User: The target is an archaeal trans-aconitate 2-methyltransferase, and the site is mostly loops, mixing acidic, basic and greasy side chains. How can a nanobody satisfy such varied chemistry at once?

Target sequence: MINTNDLTSDYIRDLNPKEVLDLGCGKGRISLMFLKKGSNVVGVDKKTNEICQKNFKFINSDILDFKIDKKYDLIIASLVLHFLEKSDAIRIIRDIKENTSENGYNLLLCLSKKDDFYKKGNFYPDLDEVKKIYSDWKIVKSTQDFTPIEEHGGLKPHRHNIVFVLAKK

Starting nanobody: EVQLVESGGGLVQPGGSLRLSCTASGMGSGMVMMGWYRQAPGNQRELAATITSGGSTYYADSVKGRFTISRDKNTVYLQMNSLKPEDTAVYYCHLYVMRSFGDESEYWGQGTQVTVSS

Backbone model:
């Protein structure tokens, strides 16, 4: 079983990227981790957040409509691609791979077909599928496991099956 | 606007059956979980059963084997068999919507009374 907060902390501890793109940044948990390290972060999300720092730029956009306009040292897609149809998610991954600087990284945190909220037709890859997409890169770290059974504010228990990949160009 | 329309409650004898339904509208896109919570007089509201958009189900131990939850699009059904007086409660339809991680909403129906009494 894996805790996603521990997973991201462990794997990004030694990363010191200058330019970071956080697709589907949400409230900016991962963006803030890199802002604290001194990175310049561009966060993209349909819903606004309240991060107000000089080195953070927020773009209020659907990630399907966002055009990547420069190279980044780290591009993150964490817990966002499962909302997309498979073909759209694959296009996004191709775009982020193309727009990653040489020796840069992609960090993907996905839900698999074993997830309690799996939706047929959307992007819910197994670990092997993500590793195949990144077969032309170096896989620095990868794992697939269940989260602990969770209850939130009186909600029933549920589990996610998480696929994590950190890949280097 | 999110709306939940519940039906199917009532008075039934011990050993009888009832079927609750709840239709959700206006929630837009997102990952959804629907289900039923119940609250007996003097007790805290407790989970009875849930079903996710992926079809995963969960039942409280007190109802397992007697209640069956199912889903057809935006309508959830609770088939309640072998009802006992202890099942007497107000049953609330519950909708949980995750539009993104960290962007979650929950919605409750008005409640429907189920009374198991001779």
């Amino acid at each position: 079983m894996i805790n996603t907060n521990d997973l991201t902390s462990d794997y990004i501890r030694d990363l010191n990227p200058k330019e970071v793109l956080d697709l589907g940044c949400g409230k900016g948990r991962i963006s803030l981790m890199f802002l604290k390290k001194g990175s310049n972060v561009v966060g993209v999300d349909k819903k606004t957040n309240e991060i107000c720092q000089k080195n953070f730029k927020f773009i209020n956009s659907d990630i399907l409509d966002f055009k990547i306009d420069k190279k980044y040292d780290l591009i993150i897609a964490s817990l966002v691609l499962h909302f997309l149809e498979k073909s759209d998610a694959i296009r996004i991954i191709r775009d982020i791979k193309e727009n990653t600087s040489e020796n840069g990284y992609n960090l993907l945190l996905c839900l698999s077909k074993k997830d309690d909220f799996y939706k047929k037709g959307n992007f819910y890859p197994d670990l092997d599928e993500v590793k195949k997409i990144y077969s032309d890169w170096k896989i620095v770290k990868s794992t697939q496991d269940f989260t602990p059974i969770e209850e939130h504010g009186g909600l029933k228990p549920h589990r996610h099956n998480i696929v994590f990949v950190l890949a280097k160009k | 606007e999110v709306q939940l329309v519940e039906s199917g409650g009532g008075l039934v004898q011990p050993g009888g059956s009832l079927r609750l339904s709840c239709t959700a509208s206006g929630m837009g896109s997102g990952m959804v979980m629907m289900g039923w919570y119940r609250q007996a007089p003097g007790n805290q509201r407790e989970l009875a059963a849930t079903i996710t958009s992926g079809g995963s189900t969960y039942y409280a131990d007190s109802v397992k084997g007697r209640f069956t939850i199912s889903r057809d699009k935006n309508t959830v059904y609770l088939q309640m068999n072998s009802l006992k007086p202890e099942d007497t409660a107000v049953y609330y339809c519950h909708l949980y919507v995750m539009r993104s991680f960290g962007d979650e909403s929950e919605y409750w129906g008005q409640g429907t009374q189920v009374t198991v009494s001779s």

Reply: It has to cover nonpolar surface while finding partners for the polar groups it buries. The structures and binding changes here all come from a model that assesses predicted interfaces, so none is measured. Numbering is sequential along each chain, with no antibody scheme.

User: Is binding better after Y58M, in the binder's CDR2, or not?

Reply: Not better; it is predicted to be about the same. The tyrosine lies against the target's K156 and P157, while methionine keeps only P157. A flexible nonpolar chain apparently covers enough to substitute for the ring. The starting sequence remains the working design.

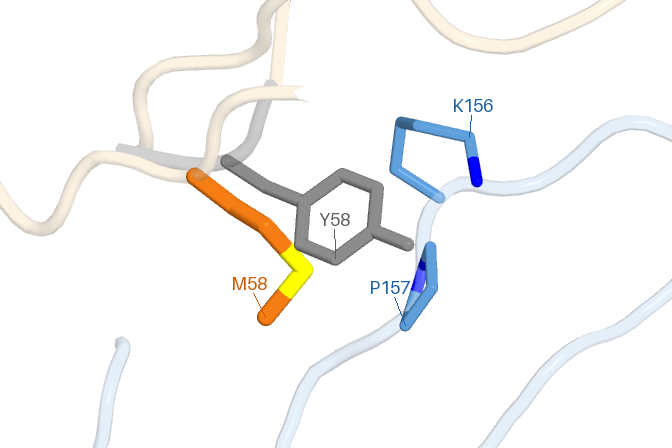
Y58M beside target K156 and P157, with the old side chain gray, the new one orange and target residues blue. Here and below, any dashes link polar atoms that lie close in one sampled model; the discussion ignores those that don't recur across predictions.

User: How does S53Y, also in CDR2, change affinity for the target?

Reply: Probably lowers it. The serine only grazes the target's F117 and Y118, and with tyrosine the model finds no reliable binding pose. The ring may be too large for the space. S53 stays.

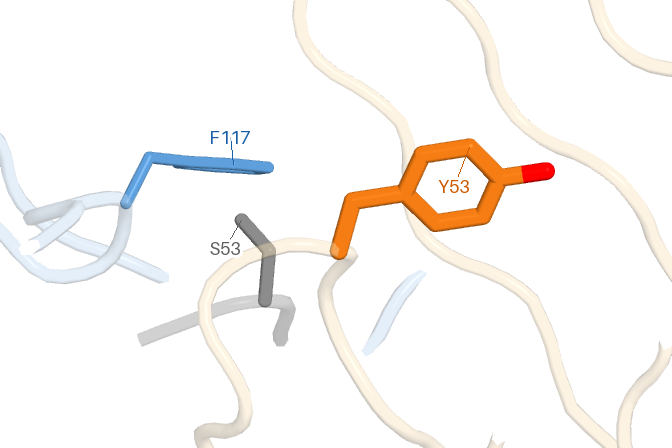
S53Y with target F117.

User: Does the smaller substitution S53V hurt or help binding?

Reply: It hurts, in the prediction, and again the pose is uncertain. Both replacements are bulkier than serine and remove its short-reach hydroxyl, so crowding or lost polarity could be responsible. The working design keeps serine.

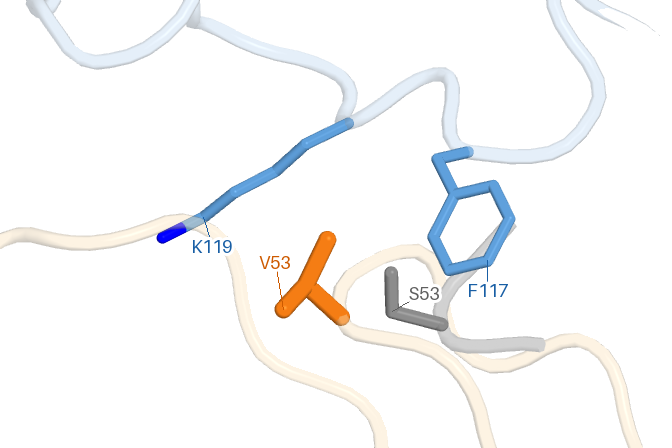
S53V with target F117 and K119.

User: Is the neighbouring T52A variant likely to gain or lose affinity?

Reply: Likely to lose it. The binder's threonine hydrogen-bonds to the backbone of target D116 and rests against F117. Alanine has no hydroxyl and less surface, and gives no dependable pose. That suggests T52 helps anchor CDR2, so it stays.

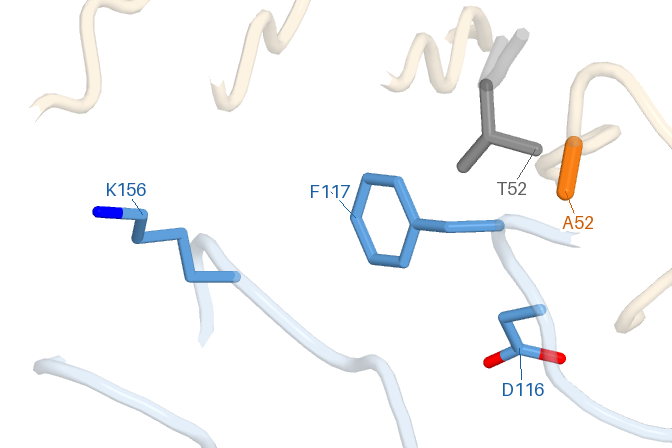
T52A with target D116, F117 and K156.

User: How does S100A, in CDR3, alter recognition of the target?

Reply: Predicted recognition is essentially unchanged. Serine skims the target's F83 and alanine settles against it, but the binder's F101 loses contact with target L79. These shifts may cancel, and the substitution is not kept.

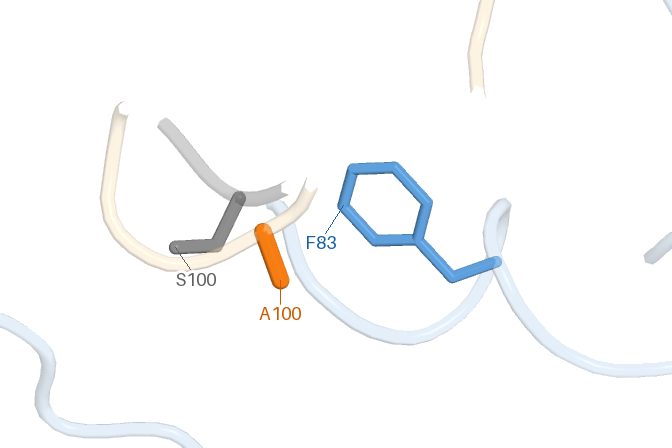
S100A with target F83.

User: Is binding better after F101R, in CDR3, or not?

Reply: Better, yes, as modelled. Phenylalanine sits against the target's L79, H82, L111 and H160. Arginine instead hydrogen-bonds to the backbone of target G24 and S78. Elsewhere, binder S29 gains a hydrogen bond to target K119, and binder M98 meets F83.

Arginine's long chain ends in a group well suited to donating hydrogen bonds to backbone carbonyls, which plausibly repays the lost nonpolar contact. This variant becomes the working design.

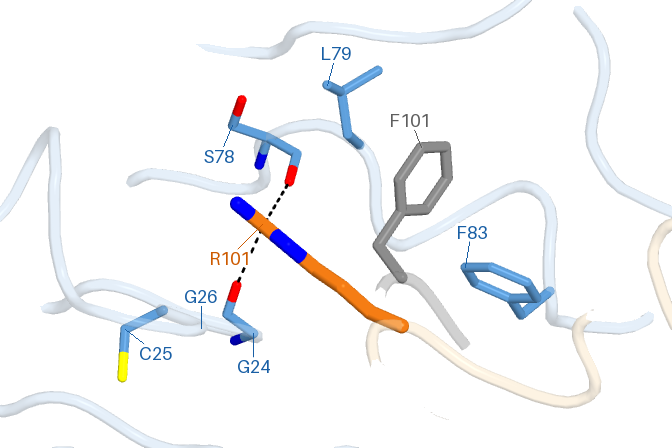
F101R, with the old binder laid onto the new pose, beside target G24, S78, L79 and F83.

User: How does Y58S change affinity on that background?

Reply: Probably lowers it. Tyrosine rests on the target's P157, whereas serine makes no lasting contact. Since methionine is tolerated in the starting design, the position seems to need enough length and nonpolar surface to reach the proline. Y58 stays.

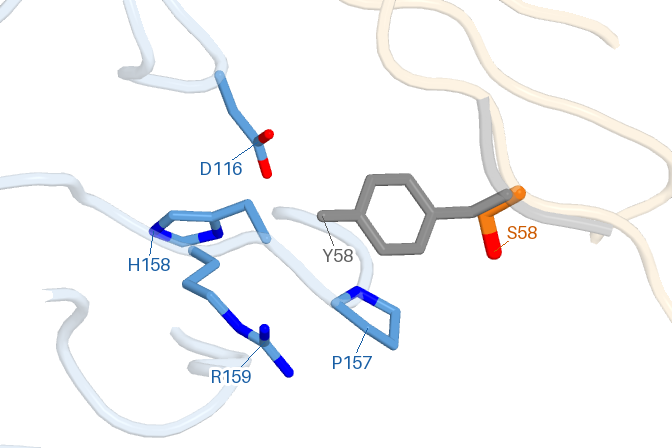
Y58S with target D116, P157 and H158.

User: Does R101N hurt or help?

Reply: The model says it hurts. Asparagine lies against the target's K47 and gives up the hydrogen bonds to G24 and S78. Binder D103 gains a salt bridge to K47, but the contacts of binder S29, M98 and G102 with target K119, F83 and K47, respectively, disappear. Polarity alone seems insufficient without arginine's reach or charge, so R101 remains.

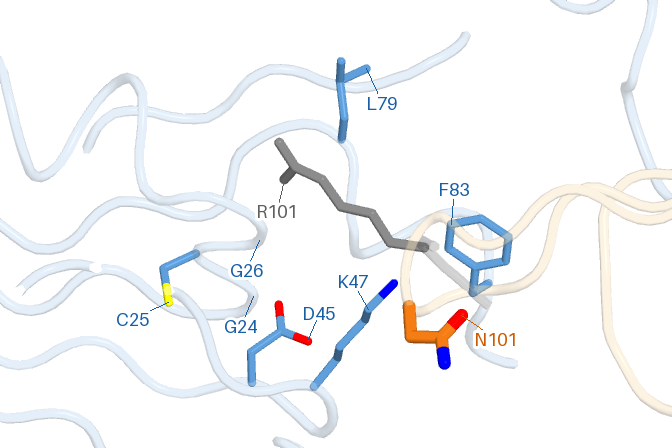
R101N with target G24, D45, K47 and L79.

User: Is a variant with both M98Q and G102S, in CDR3, likely to gain or lose affinity?

Reply: Likely to gain. Glutamine lies against the target's F83, as methionine does. At binder position 102, glycine's backbone hydrogen bond to target K47 gives way to a serine that touches K47 and hydrogen-bonds to D45. A hydroxyl suits that carboxylate, but neither substitution can be credited separately. Both enter the working design.

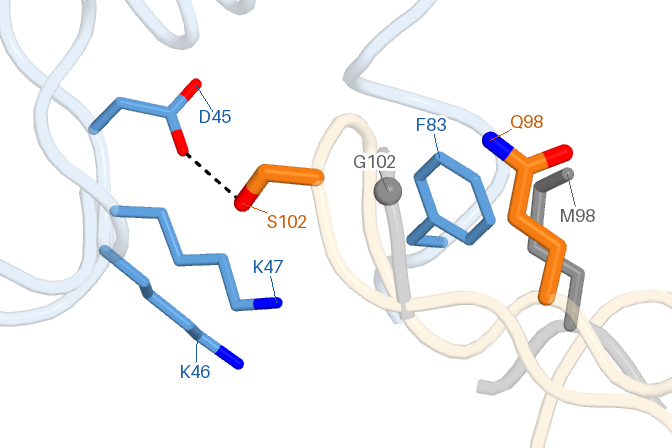
M98Q and G102S with target D45, K47 and F83.

User: How do T50H in CDR2 and S102W in CDR3 together alter recognition?

Reply: It is predicted to stay about level. Histidine keeps threonine's contact with target K156 and adds P157, including a backbone hydrogen bond. Tryptophan preserves the D45 hydrogen bond and spreads across target G26, D45 and K47.

The binder's Y37 and H94 also gain contacts, but its M33, T52 and S56 lose their packing on target L155, F117 and D116, respectively. The interface seems to trade one grip for another, and neither substitution is kept.

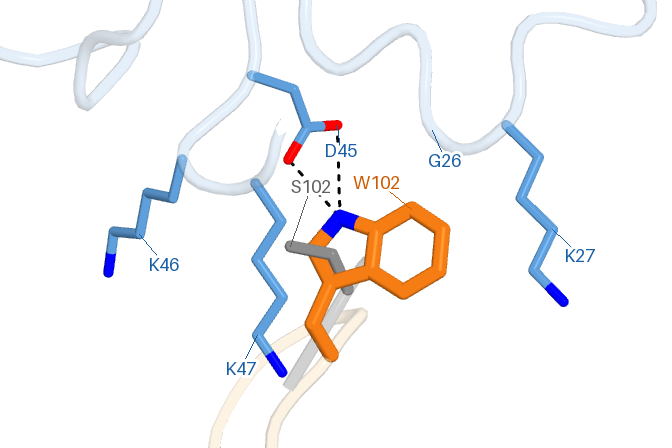
S102W with target G26, D45 and K47.

User: Is binding better after G54I, in CDR2, or not?

Reply: No, it is predicted to be worse. Glycine makes a backbone-to-backbone hydrogen bond with target D116. Isoleucine replaces this with packing against D116 and Y118. Binder V32 and Y37 gain contacts while M31 and M33 lose some. A branched side chain may prevent the close approach or backbone shape that glycine allows. G54 stays.

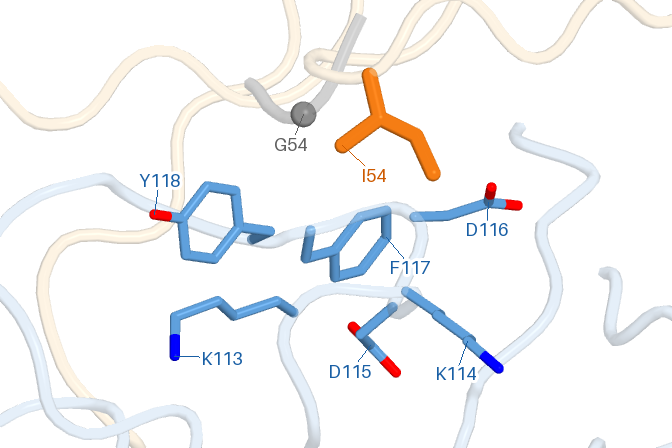
G54I with target D115, D116, F117 and Y118.

User: How does S56E in CDR2, combined with S102Y, change affinity?

Reply: Probably lowers it sharply. Binder S56 hydrogen-bonds to target D116, and glutamate puts a negative charge beside that aspartate instead. Tyrosine at 102 leaves target D45 and K47 for G26 and K27. A new backbone hydrogen bond between binder G54 and target Y118 evidently does not compensate. Repulsion and the lost D45 bond are both plausible causes, and both serines stay.

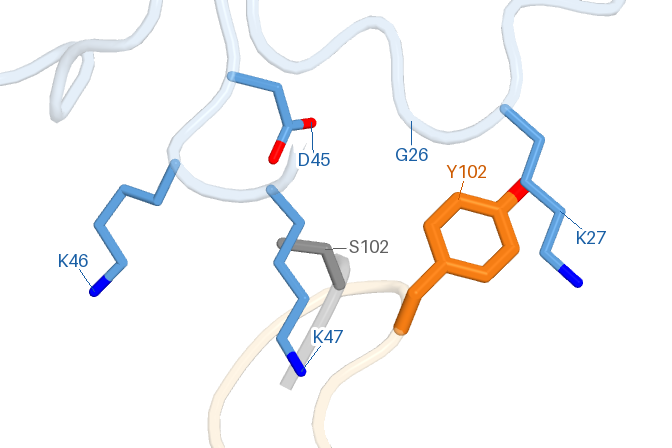
S102Y with target G26, K27, D45 and K47.

User: Does R99L, in CDR3, hurt or help?

Reply: Neither, by the prediction. Arginine and leucine alike only brush the target's F83, which may explain why swapping a charge for a nonpolar group matters so little. The working design is unchanged.

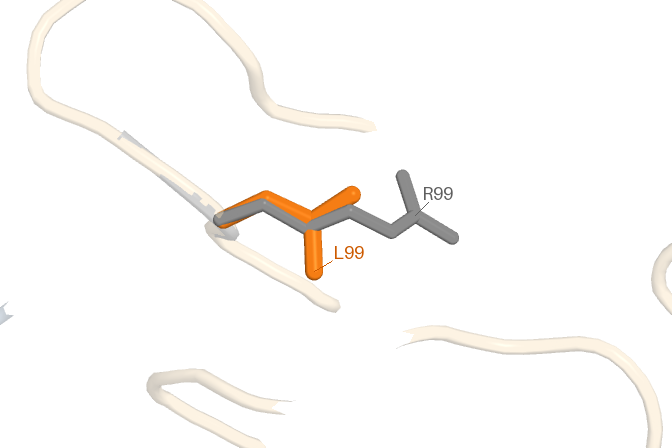
R99L, with no target residue close enough to be drawn.

User: Is the variant pairing G54L with S102E likely to gain or lose affinity?

Reply: Likely to lose a great deal, and no trustworthy pose emerges. Leucine adds bulk where glycine bonds to the backbone of target D116, and glutamate brings an acid where serine bonds to target D45. Either could be damaging, and their shares cannot be separated. Neither is carried forward.

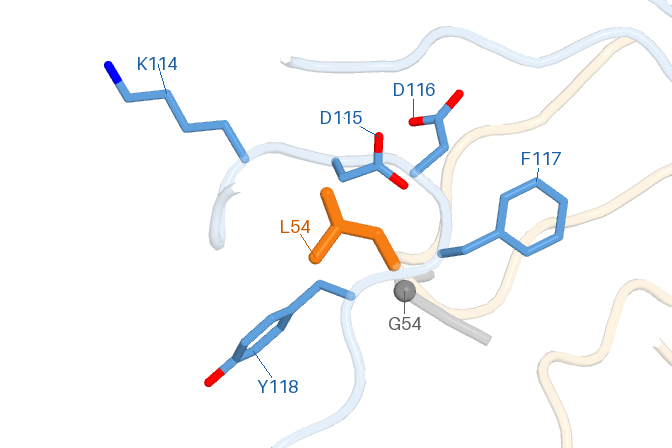
G54L with target D115, D116, F117 and Y118.

User: How does R101F, which restores the original residue, alter recognition now?

Reply: Modelled recognition worsens. Arginine bonds to the backbone of target G24 and S78 and touches L79, while phenylalanine only rests on G26, without recovering its original contacts. Arginine now outperforms both an aromatic and a short polar residue, supporting the idea that reach and hydrogen bonding matter together. It stays.

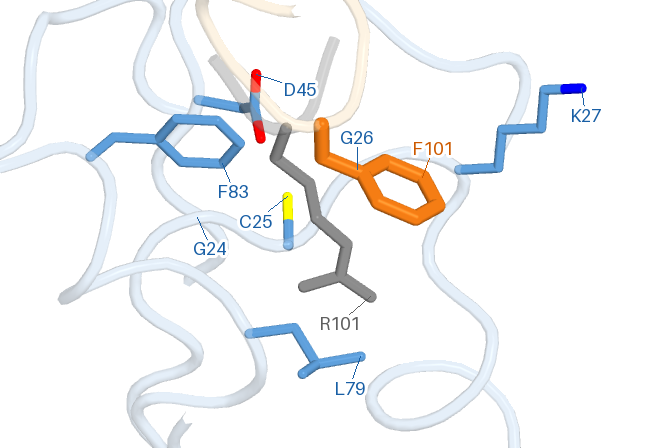
R101F with target G24, G26 and L79.

User: Is binding better after M31I, in CDR1, or not?

Reply: Yes, it is predicted to be better. Methionine lies against the target's H82, F83 and F117, yet isoleucine has no persistent target contact, so its own contacts do not explain the gain.

Elsewhere, binder V32 and Y96 come against F117, and binder S53 hydrogen-bonds to the backbone of target Y118. Binder M33 and S56 lose their packing on L155 and D116, respectively. The benefit may come from a reseating of the loops. I31 joins the working design.

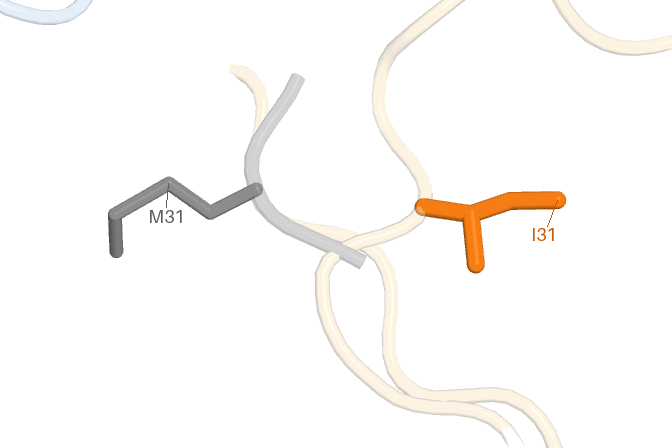
M31I, with the old binder laid onto the new pose and no target residue close enough to be drawn.

User: How do V32Y in CDR1 and E106D in CDR3 together change affinity?

Reply: They probably lower it greatly. Valine sits against target F117, which tyrosine hardly reaches, and the shorter acid at 106 loses the salt bridge to target K156. Binder G30 and I31 gain contacts, but S53 loses its bond to Y118, and Y58 lets go of target D116 and H158. The disturbance spreads into CDR2, though this variant alone cannot show which substitution causes it. Neither is kept.

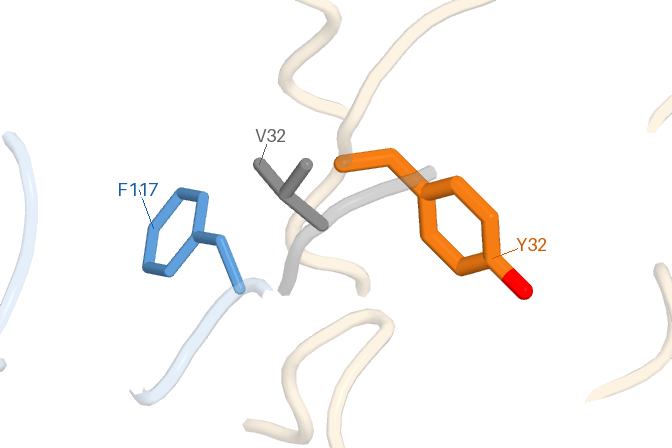
V32Y with target F117.

User: Does E106D by itself hurt or help?

Reply: It is predicted to help. Aspartate forms a salt bridge with target K156, just as glutamate does. The contacts do not explain the gain, though a shorter side chain has less flexibility to surrender on binding. The previous loss therefore points to V32Y, alone or in combination. E106D enters the working design.

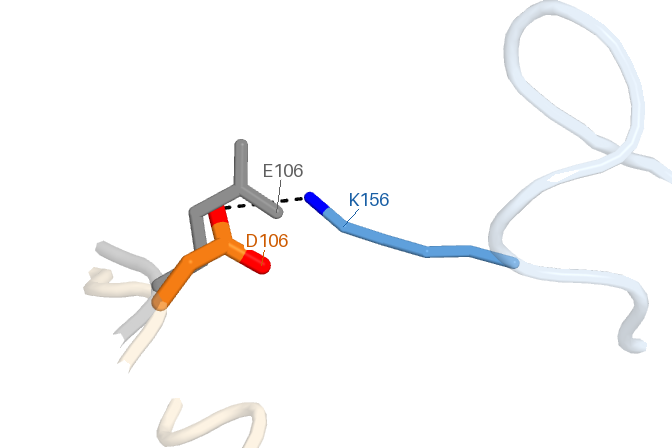
E106D with target K156.

User: Which design comes out best overall?

Reply: The one carrying M31I, M98Q, F101R, G102S and E106D. It is predicted to bind far better than the starting nanobody, with a confidently modelled interface.

Final sequence: EVQLVESGGGLVQPGGSLRLSCTASGMGSGIVMMGWYRQAPGNQRELAATITSGGSTYYADSVKGRFTISRDKNTVYLQMNSLKPEDTAVYYCHLYVQRSRSDESDYWGQGTQVTVSS

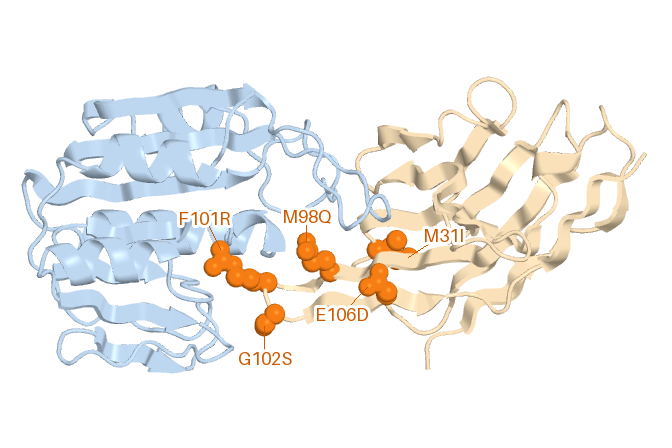
The whole final complex, with the target pale blue, the binder pale orange and side chains that differ from the start shown as orange spheres.

User: What does this target want from a binder?

Reply: The predictions favor a long hydrogen-bond donor, arginine, at binder position 101, reaching the backbone of target G24 and S78. Along the target's D116 to Y118 loop, they favor a compact CDR2, with hydroxyls at T52, S53 and S56 and glycine at 54.

Target F117 is covered by the binder's V32, M33 and Y96. Target P157 suits a sizeable side chain at 58, supported by binder L47 and T50, while framework Y37 holds target L155. Target K156 pairs with an acid at 106, preferably aspartate. Isoleucine at 31 seems to help indirectly, and Q98 and S102 are favored as a pair.

The predictions argue against bulk at binder positions 53 and 54, shrinking 52 or 58 to a minimal side chain, and replacing arginine at 101. Less certainly, because these come from paired substitutions, they disfavor tyrosine at 32 and acids facing target D116 or D45.